# Replacements in a minibinder against a Streptomyces MMPL family transporter

The target was an MMPL family transporter from Streptomyces, possibly a single domain of it.

Target sequence: MPGTESQKALDLLKEKFPAASADGASARVVVRTPAHEKISDAQPKKNVATLAADLSKAPQVVATSDPFTTGAVSKDGTSAHTIVTYKVAALKISDDAHNALKKAADDARANGLVVEMGGDAVPADARHGAGSERATGPRNR

Starting binder: DSADEEQLIGDLFYIRHAAKEKDIEGLKRFKKNAKKIAKKSGNPELVNEILEIIDLLIKELKKDD

This is the structural model for those sequences.
Amino acid sequence: MPGTESQKALDLLKEKFPAASADGASARVVVRTPAHEKISDAQPKKNVATLAADLSKAPQVVATSDPFTTGAVSKDGTSAHTIVTYKVAALKISDDAHNALKKAADDARANGLVVEMGGDAVPADARHGAGSERATGPRNR
Amino acid sequence: DSADEEQLIGDLFYIRHAAKEKDIEGLKRFKKNAKKIAKKSGNPELVNEILEIIDLLIKELKKDD
Repeated sequence: MPGTESQKALDLLKEKFPAASADGASARVVVRTPAHEKISDAQPKKNVATLAADLSKAPQVVATSDPFTTGAVSKDGTSAHTIVTYKVAALKISDDAHNALKKAADDARANGLVVEMGGDAVPADARHGAGSERATGPRNR
Repeated sequence: DSADEEQLIGDLFYIRHAAKEKDIEGLKRFKKNAKKIAKKSGNPELVNEILEIIDLLIKELKKDD
């Protein structure tokens, strides 16, 4: 069947590293520097480290990836991403966990990073670009 | 160092995610950086096992293309 060879490699990963086999929800958190800066510059790098620490401390988070060890940095060095893995499925993510994710992103934005979030752990109203549909007044449903 | 090992284990979720998304370029980037970590690590066998798994994943994903 399709994917049988890929499944063998994933099964080996699970067998050798069972702690990395959680099947919970995930969030992809993408950060970009303002123009003319690199993610690896001292201040952006510190701001990214702060964001990663905040994400790792959030409720129900099993792990976050480090963009600098995973190499999840764009070729021009202006963007990076981390994968946040939860121990529960998306429908079971608590309000406290959602609030912590949003707060971590808002704090990083206040420090000057551009932050976008995606993945099944991110509620639709927290995604960047997902606007309120009430711009036309109170009669909108 | 055990802190470096904990971070590397946490980064294994990145490998699993990249494999599920068929992100061969992400796996290649991790592989390159993991070699640098192996030079500094007090546990080079753990890193070598991870590199072997990454190589297998890349090989299998190319067959599925």

All structures and binding changes came from a model's predictions for each variant, and none was measured.

## Mutant 1: F30A

F30A left predicted affinity about the same, so the starting design remained the incumbent. In the binder's second helix, F30 had rested against target T70 and shared a backbone hydrogen bond with it. Alanine only grazed T70, but binder R16 gained contacts with target L13, A22 and D23, which may have offset the loss.

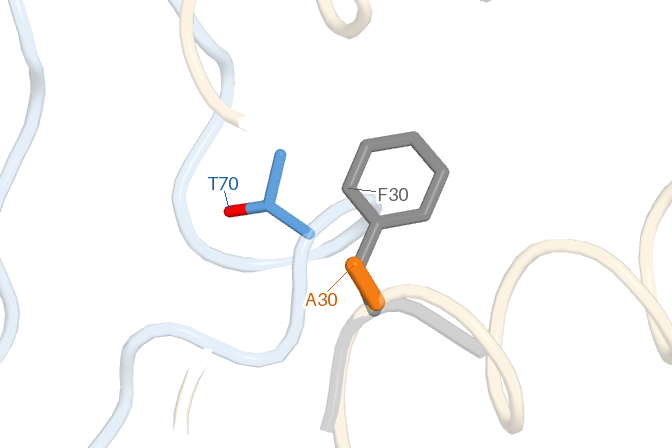
F30A beside target T70, with the old side chain gray, the new one orange and the target blue. Each close-up shows one of several predicted models, with close polar atoms joined by dashes; the discussion ignores those that don't recur across predictions.

## Mutant 2: Q7I+L12A+R29F

Q7I+L12A+R29F came out behind in the prediction and was dropped. Binder L12 had lain against the hydrophobic target residues L13, F17 and A20. Binder R29 had hydrogen-bonded to the backbone of target G71, while binder Q7 had skimmed target T64 to D66. The mutant could not be placed reliably, so its contacts were unknown. Lost hydrophobic burial at position 12 was a plausible cause, but no replacement was isolated.

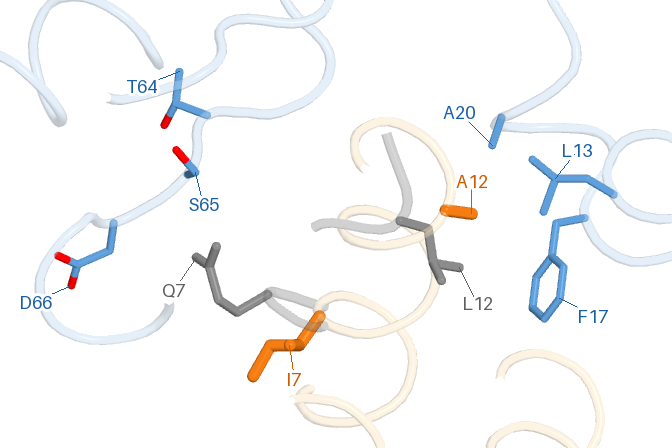
L12A and Q7I with target L13, F17, A20 and T64 to D66.

## Mutant 3: H17F+L56F

The modelled interface held level with H17F+L56F, and the incumbent stayed. Binder F17 kept the histidine's contact with target I83 and also reached target S26 and R28. Binder F56 met target K8 as well as A9. The aromatic rings thus touched more of the target without any evident benefit.

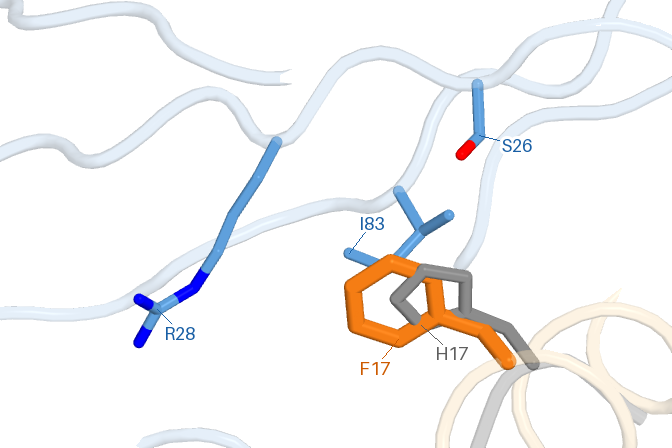
H17F with target S26, R28 and I83.

## Mutant 4: D11L

D11L made no appreciable difference to the prediction and was not kept. The aspartate had hydrogen-bonded to the backbone of target D66 and touched target T70, whereas leucine leaned on target T69. New hydrogen bonds from binder R16 to the backbone of target A20 and A22 may have helped balance the exchange.

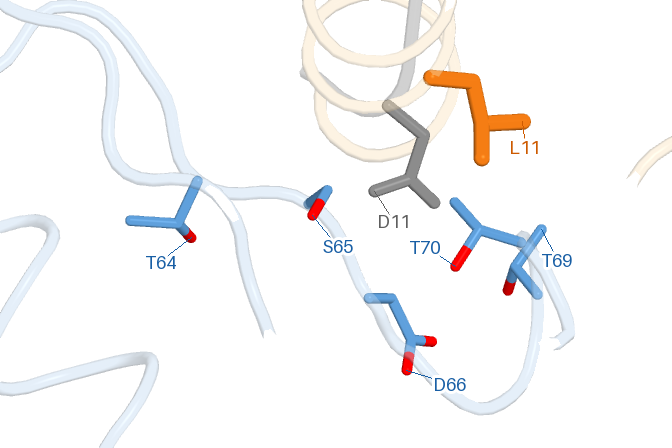
D11L with target T64 to D66, T69 and T70.

## Mutant 5: I9A+F13L+K22R

I9A+F13L+K22R was predicted to stabilize the complex and became the incumbent. In the binder's first helix, F13 had contacted target A20, A22, V62, A63 and T85, of which leucine retained A20, A22 and T85. Binder A9 brushed target A19 and A63, where isoleucine had made no lasting contact, and neither residue at loop position 22 engaged the target steadily. Smaller side chains may have let the helix settle against this alanine-rich surface, although the credit could not be divided.

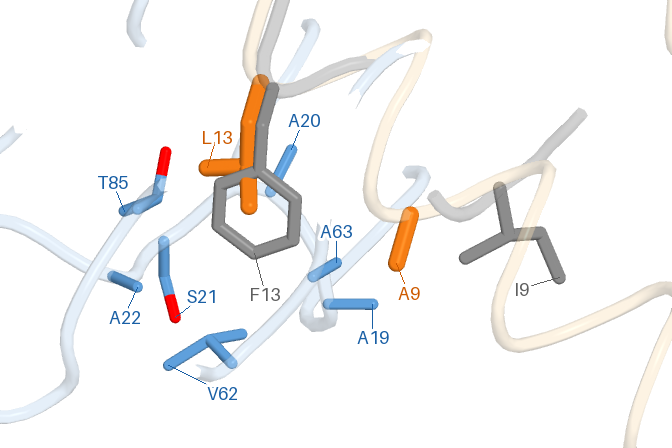
F13L and I9A with target A19 to A22, V62, A63 and T85.

## Mutant 6: L13K+L46M

Predicted affinity was lower for L13K+L46M, which was discarded. Binder K13 kept the leucine's neighbours, reached target A63 and hydrogen-bonded to the backbone of target A19. Binder M46 lay against target F17, as leucine had. Elsewhere, the salt bridge between binder K20 and target D23 disappeared. That loss, or the cost of stripping water from a lysine in a largely nonpolar site, could explain the result, though M46 may have contributed.

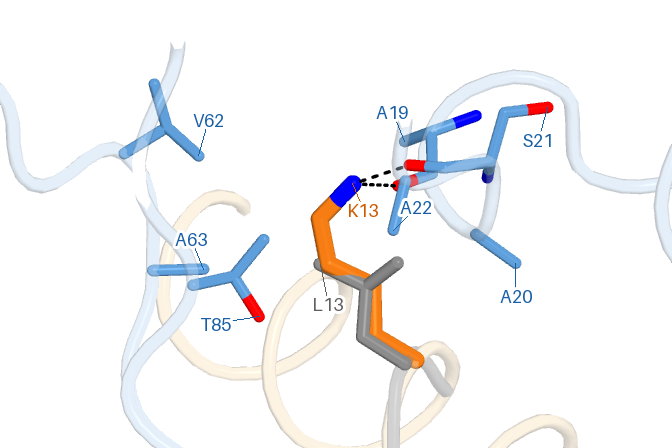
L13K with target A19 to A22, V62, A63 and T85.

## Mutant 7: E60A

E60A came out even in the prediction, leaving the incumbent in place. In the binder's third helix, alanine touched target E5 and S6 just as glutamate had, while binder L56 lost contact with target A9. Removing a negative charge beside an acidic target residue brought no evident gain on its own.

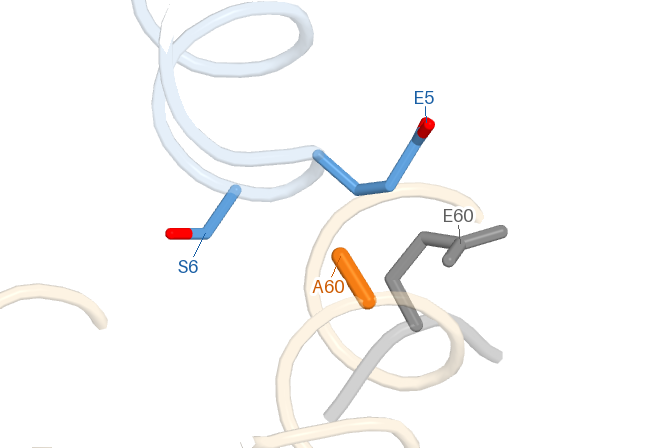
E60A with target E5 and S6.

## Mutant 8: G10D+E60V

The modelled interface deteriorated sharply with G10D+E60V, and the pair was rejected. No trustworthy bound arrangement emerged. Binder G10 had sat just within reach of target A63, T64 and S65, and binder E60 against target E5 and S6. Since position 60 had tolerated alanine, suspicion fell on aspartate, which added bulk and charge close to a target strand. However, valine is a poor helix former and could have shared the blame.

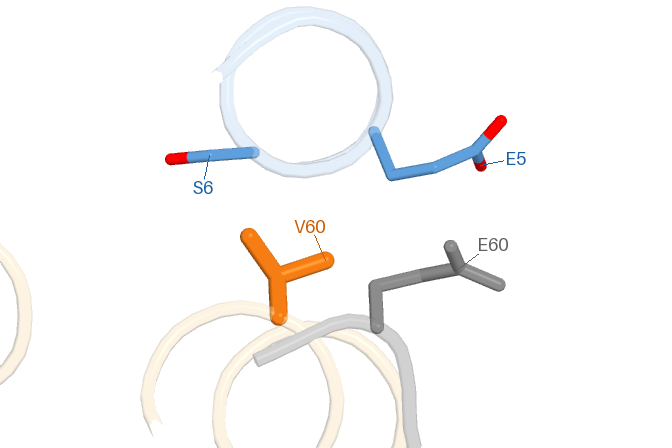
E60V with target E5 and S6.

## Mutant 9: L61I

With L61I, predicted affinity hardly moved, and the incumbent stood. Neither isomer made a lasting contact with the target, which probably explained the tolerance. The backbone hydrogen bond between binder F30 and target T70 was lost without apparent cost.

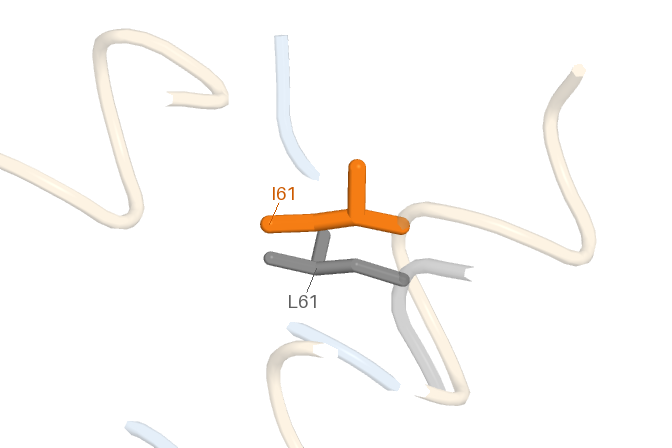
L61I, with no target residue near enough to be drawn.

## Mutant 10: R16I+E60H

R16I+E60H was predicted neither to stabilize nor to destabilize the complex, and was set aside. Binder R16 had touched target L13, hydrogen-bonded to the backbone of target A20 and formed a salt bridge with target D23. Isoleucine instead lay against target L10, L13 and K14. Binder H60 touched target E5 but not S6, and binder K20 lost its salt bridge to target D23. Nonpolar contact may have compensated for the missing polar bonds.

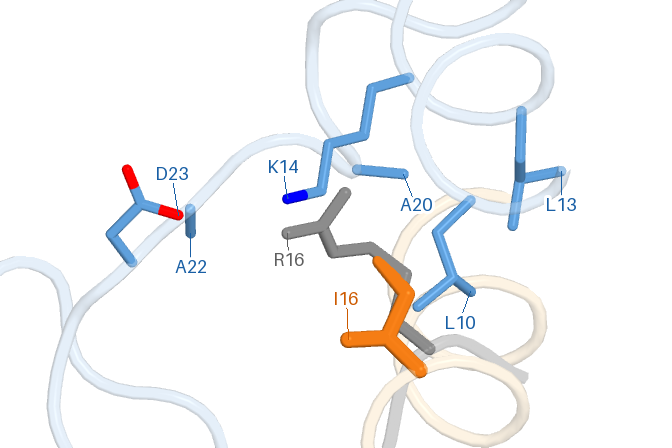
R16I with target L10, L13, K14, A20, A22 and D23.

## Mutant 11: N33D+I53R+E60Q

N33D+I53R+E60Q fell far behind in the prediction and went no further. Binder I53 had nestled against target L12 and L13, binder N33 had hydrogen-bonded to the backbone of target F68, and binder E60 had touched target E5 and S6. The mutant's position was too uncertain to reveal new contacts. Arginine would suit the leucine surface poorly, and aspartate lacks asparagine's hydrogen-bond donor, so either could have done the damage.

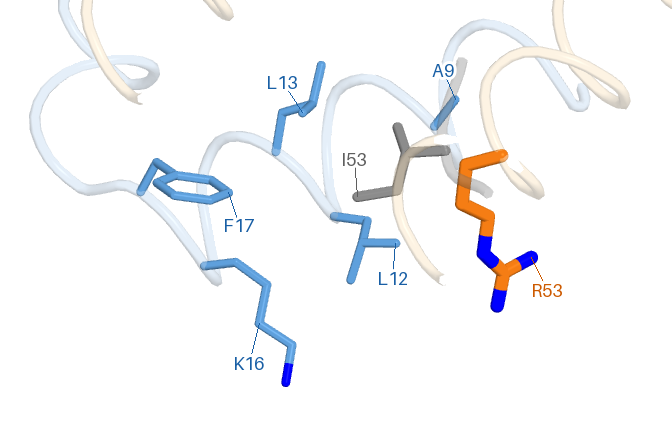
I53R with target A9, L12, L13, K16 and F17.

## Mutant 12: D11A+E60A

The modelled interface improved with D11A+E60A, making it the incumbent. Binder D11 had bonded to the backbone of target D66 and touched target T69 and T70, whereas alanine made no persistent contact. Binder A60 remained against target E5 and S6. Hydrogen bonds appeared between binder Q7 and target D66, and between binder D64 and the backbone of target S6. Meanwhile, binder R29 and L56 lost their hold on target G71 and A9, respectively.

E60A alone had been neutral in the same background, which implicated D11A, by itself or in combination. Removing an acid near target D66 may have helped, but D11L had earlier done so without benefit, suggesting that size or context also mattered.

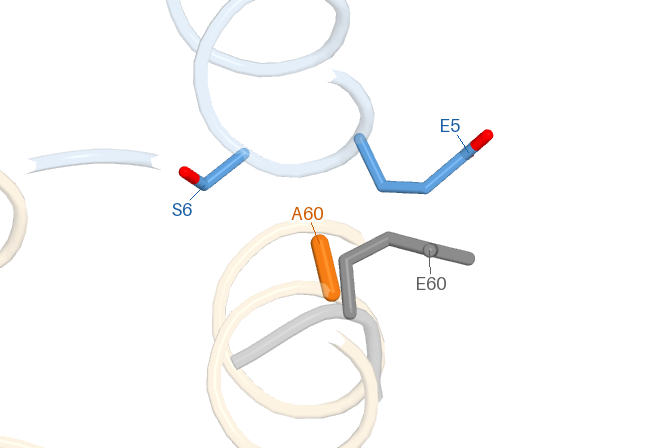
E60A shown beside target E5 and S6.

## Mutant 13: R22G+R29N+F30A

R22G+R29N+F30A roughly tied with the incumbent in the prediction and was not adopted. Binder G22 lost the arginine's hydrogen bond to the backbone of target M1, while binder N29 met target G71 more fully than arginine had. Binder A30 gave up the ring's contact with target T70 but kept the backbone hydrogen bond, which needs no particular side chain. New contacts between binder N33 and target T69 and T70 may have made up the difference.

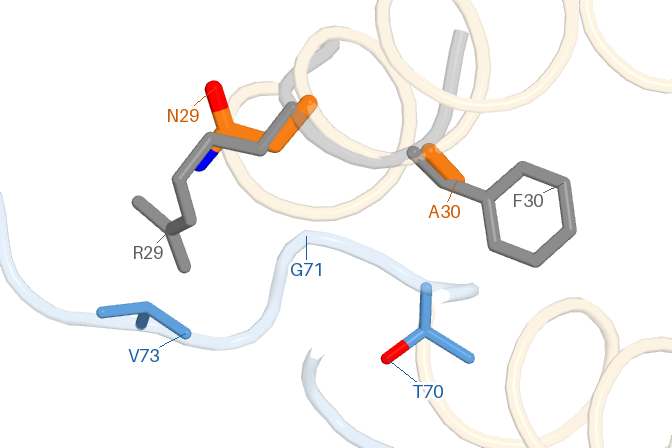
R29N and F30A with target T70, G71 and V73.

## Mutant 14: Y14R

Y14R was predicted to destabilize the complex severely, so tyrosine was retained. Binder Y14 had fitted among target S65, T70, A72, H81 and I83, and with arginine the model found no dependable placement for the binder. Here the effect belonged to a single replacement. The site probably favored a broad, neutral ring that a flexible, charged chain could not imitate.

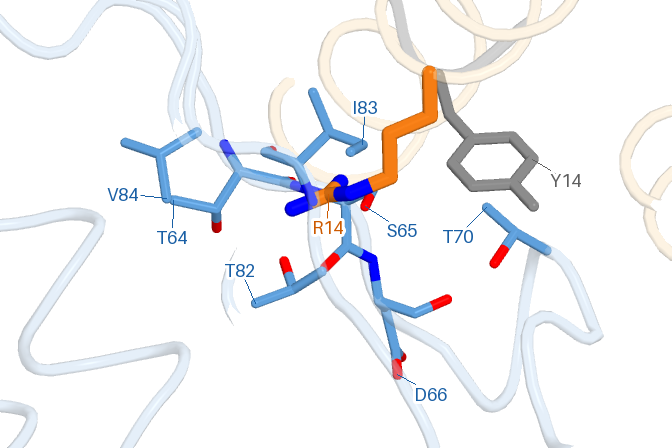
Y14R laid onto the earlier design's pose, with target T64 to D66, T70 and T82 to V84.

## Mutant 15: D64E

Predicted affinity was higher with D64E, which took over as the incumbent. At the end of the binder's third helix, aspartate had hydrogen-bonded to the backbone of target G3 and S6 and to the S6 side chain. Glutamate kept the bonds to S6 and still touched G3, though without bonding to it. Its longer reach may have eased the geometry, but the contacts alone did not explain the gain.

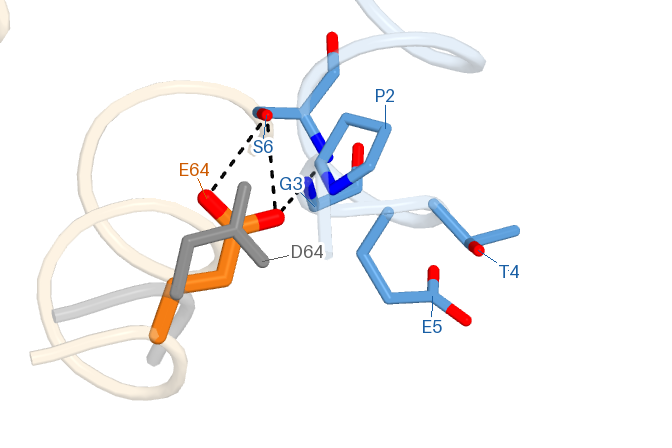
D64E with target P2 to S6.

## Mutant 16: R16A

R16A came out ahead in the prediction and was carried forward. Binder R16 had touched target L10 and bonded to the backbone of target A20 and A22, but its charge sat near the likewise positive target K14. Alanine only brushed target L10, L13 and A20. Binder L13 gained contact with target V62, binder K20 with target L10, and binder Y14 ceased to rest against target H81.

Relief of repulsion was at best a partial explanation, because binder K20 now approached target K14. Since the bulkier isoleucine had brought no gain alongside E60H, reduced crowding may also have mattered.

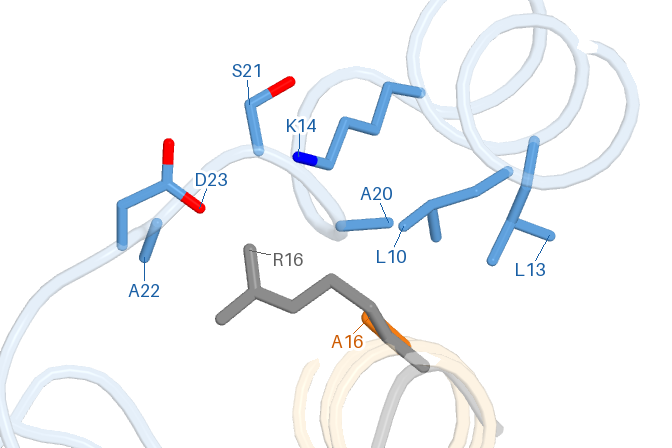
R16A with target L10, L13, K14 and A20 to D23.

## I9A+D11A+F13L+R16A+K22R+E60A+D64E

The best design overall combined these replacements. It came out far ahead of the start in the prediction, with a confidently modelled interface.

Final binder: DSADEEQLAGALLYIAHAAKERDIEGLKRFKKNAKKIAKKSGNPELVNEILEIIDLLIKALKKED

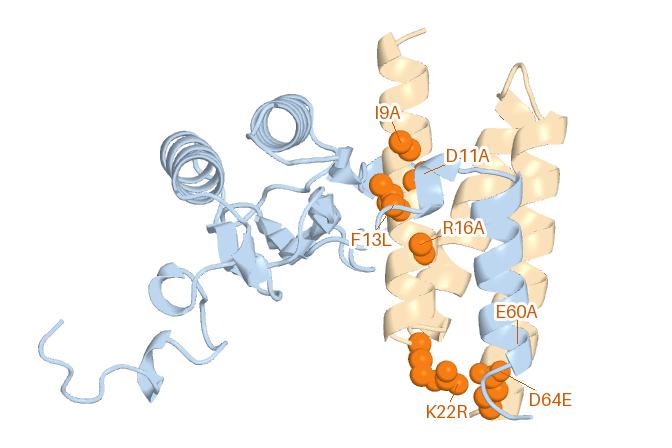
The whole final complex, with the target pale blue, the binder pale orange and side chains that differ from the start as orange spheres.

## What this target wanted from a binder

The predictions favored a largely hydrophobic interface. Binder L12, I15, L46, I50, I53 and L57 covered the target's helical face at A9, L10, L12, L13 and F17. Binder L13 supplied a medium-sized nonpolar side chain against target A20, A22, V62 and T85. The clearest single requirement was binder Y14, whose ring lay among target S65, T70, A72 and I83, and which hydrogen-bonded to target H81 in the final model.

Polar groups completed the modelled interface. Binder Q7 bonded to target D66 and T69, binder N33 to the backbone of target F68 and T69, and binder K20 paired with target D23. At binder position 64, glutamate was preferred to aspartate beside target S6. Alanine was favored at binder position 16 and, together with other replacements, at 9 and 11, while positions 30, 60 and 61 tolerated some change.

The predictions argued against arginine at binder position 14. Less certainly, because the replacements came in groups, they disfavored charge at binder positions 13 and 53, aspartate in place of G10 or N33, and shortening L12. Overall, they favored preserving the nonpolar and aromatic contacts while trimming nearby side chains on the binder's first helix.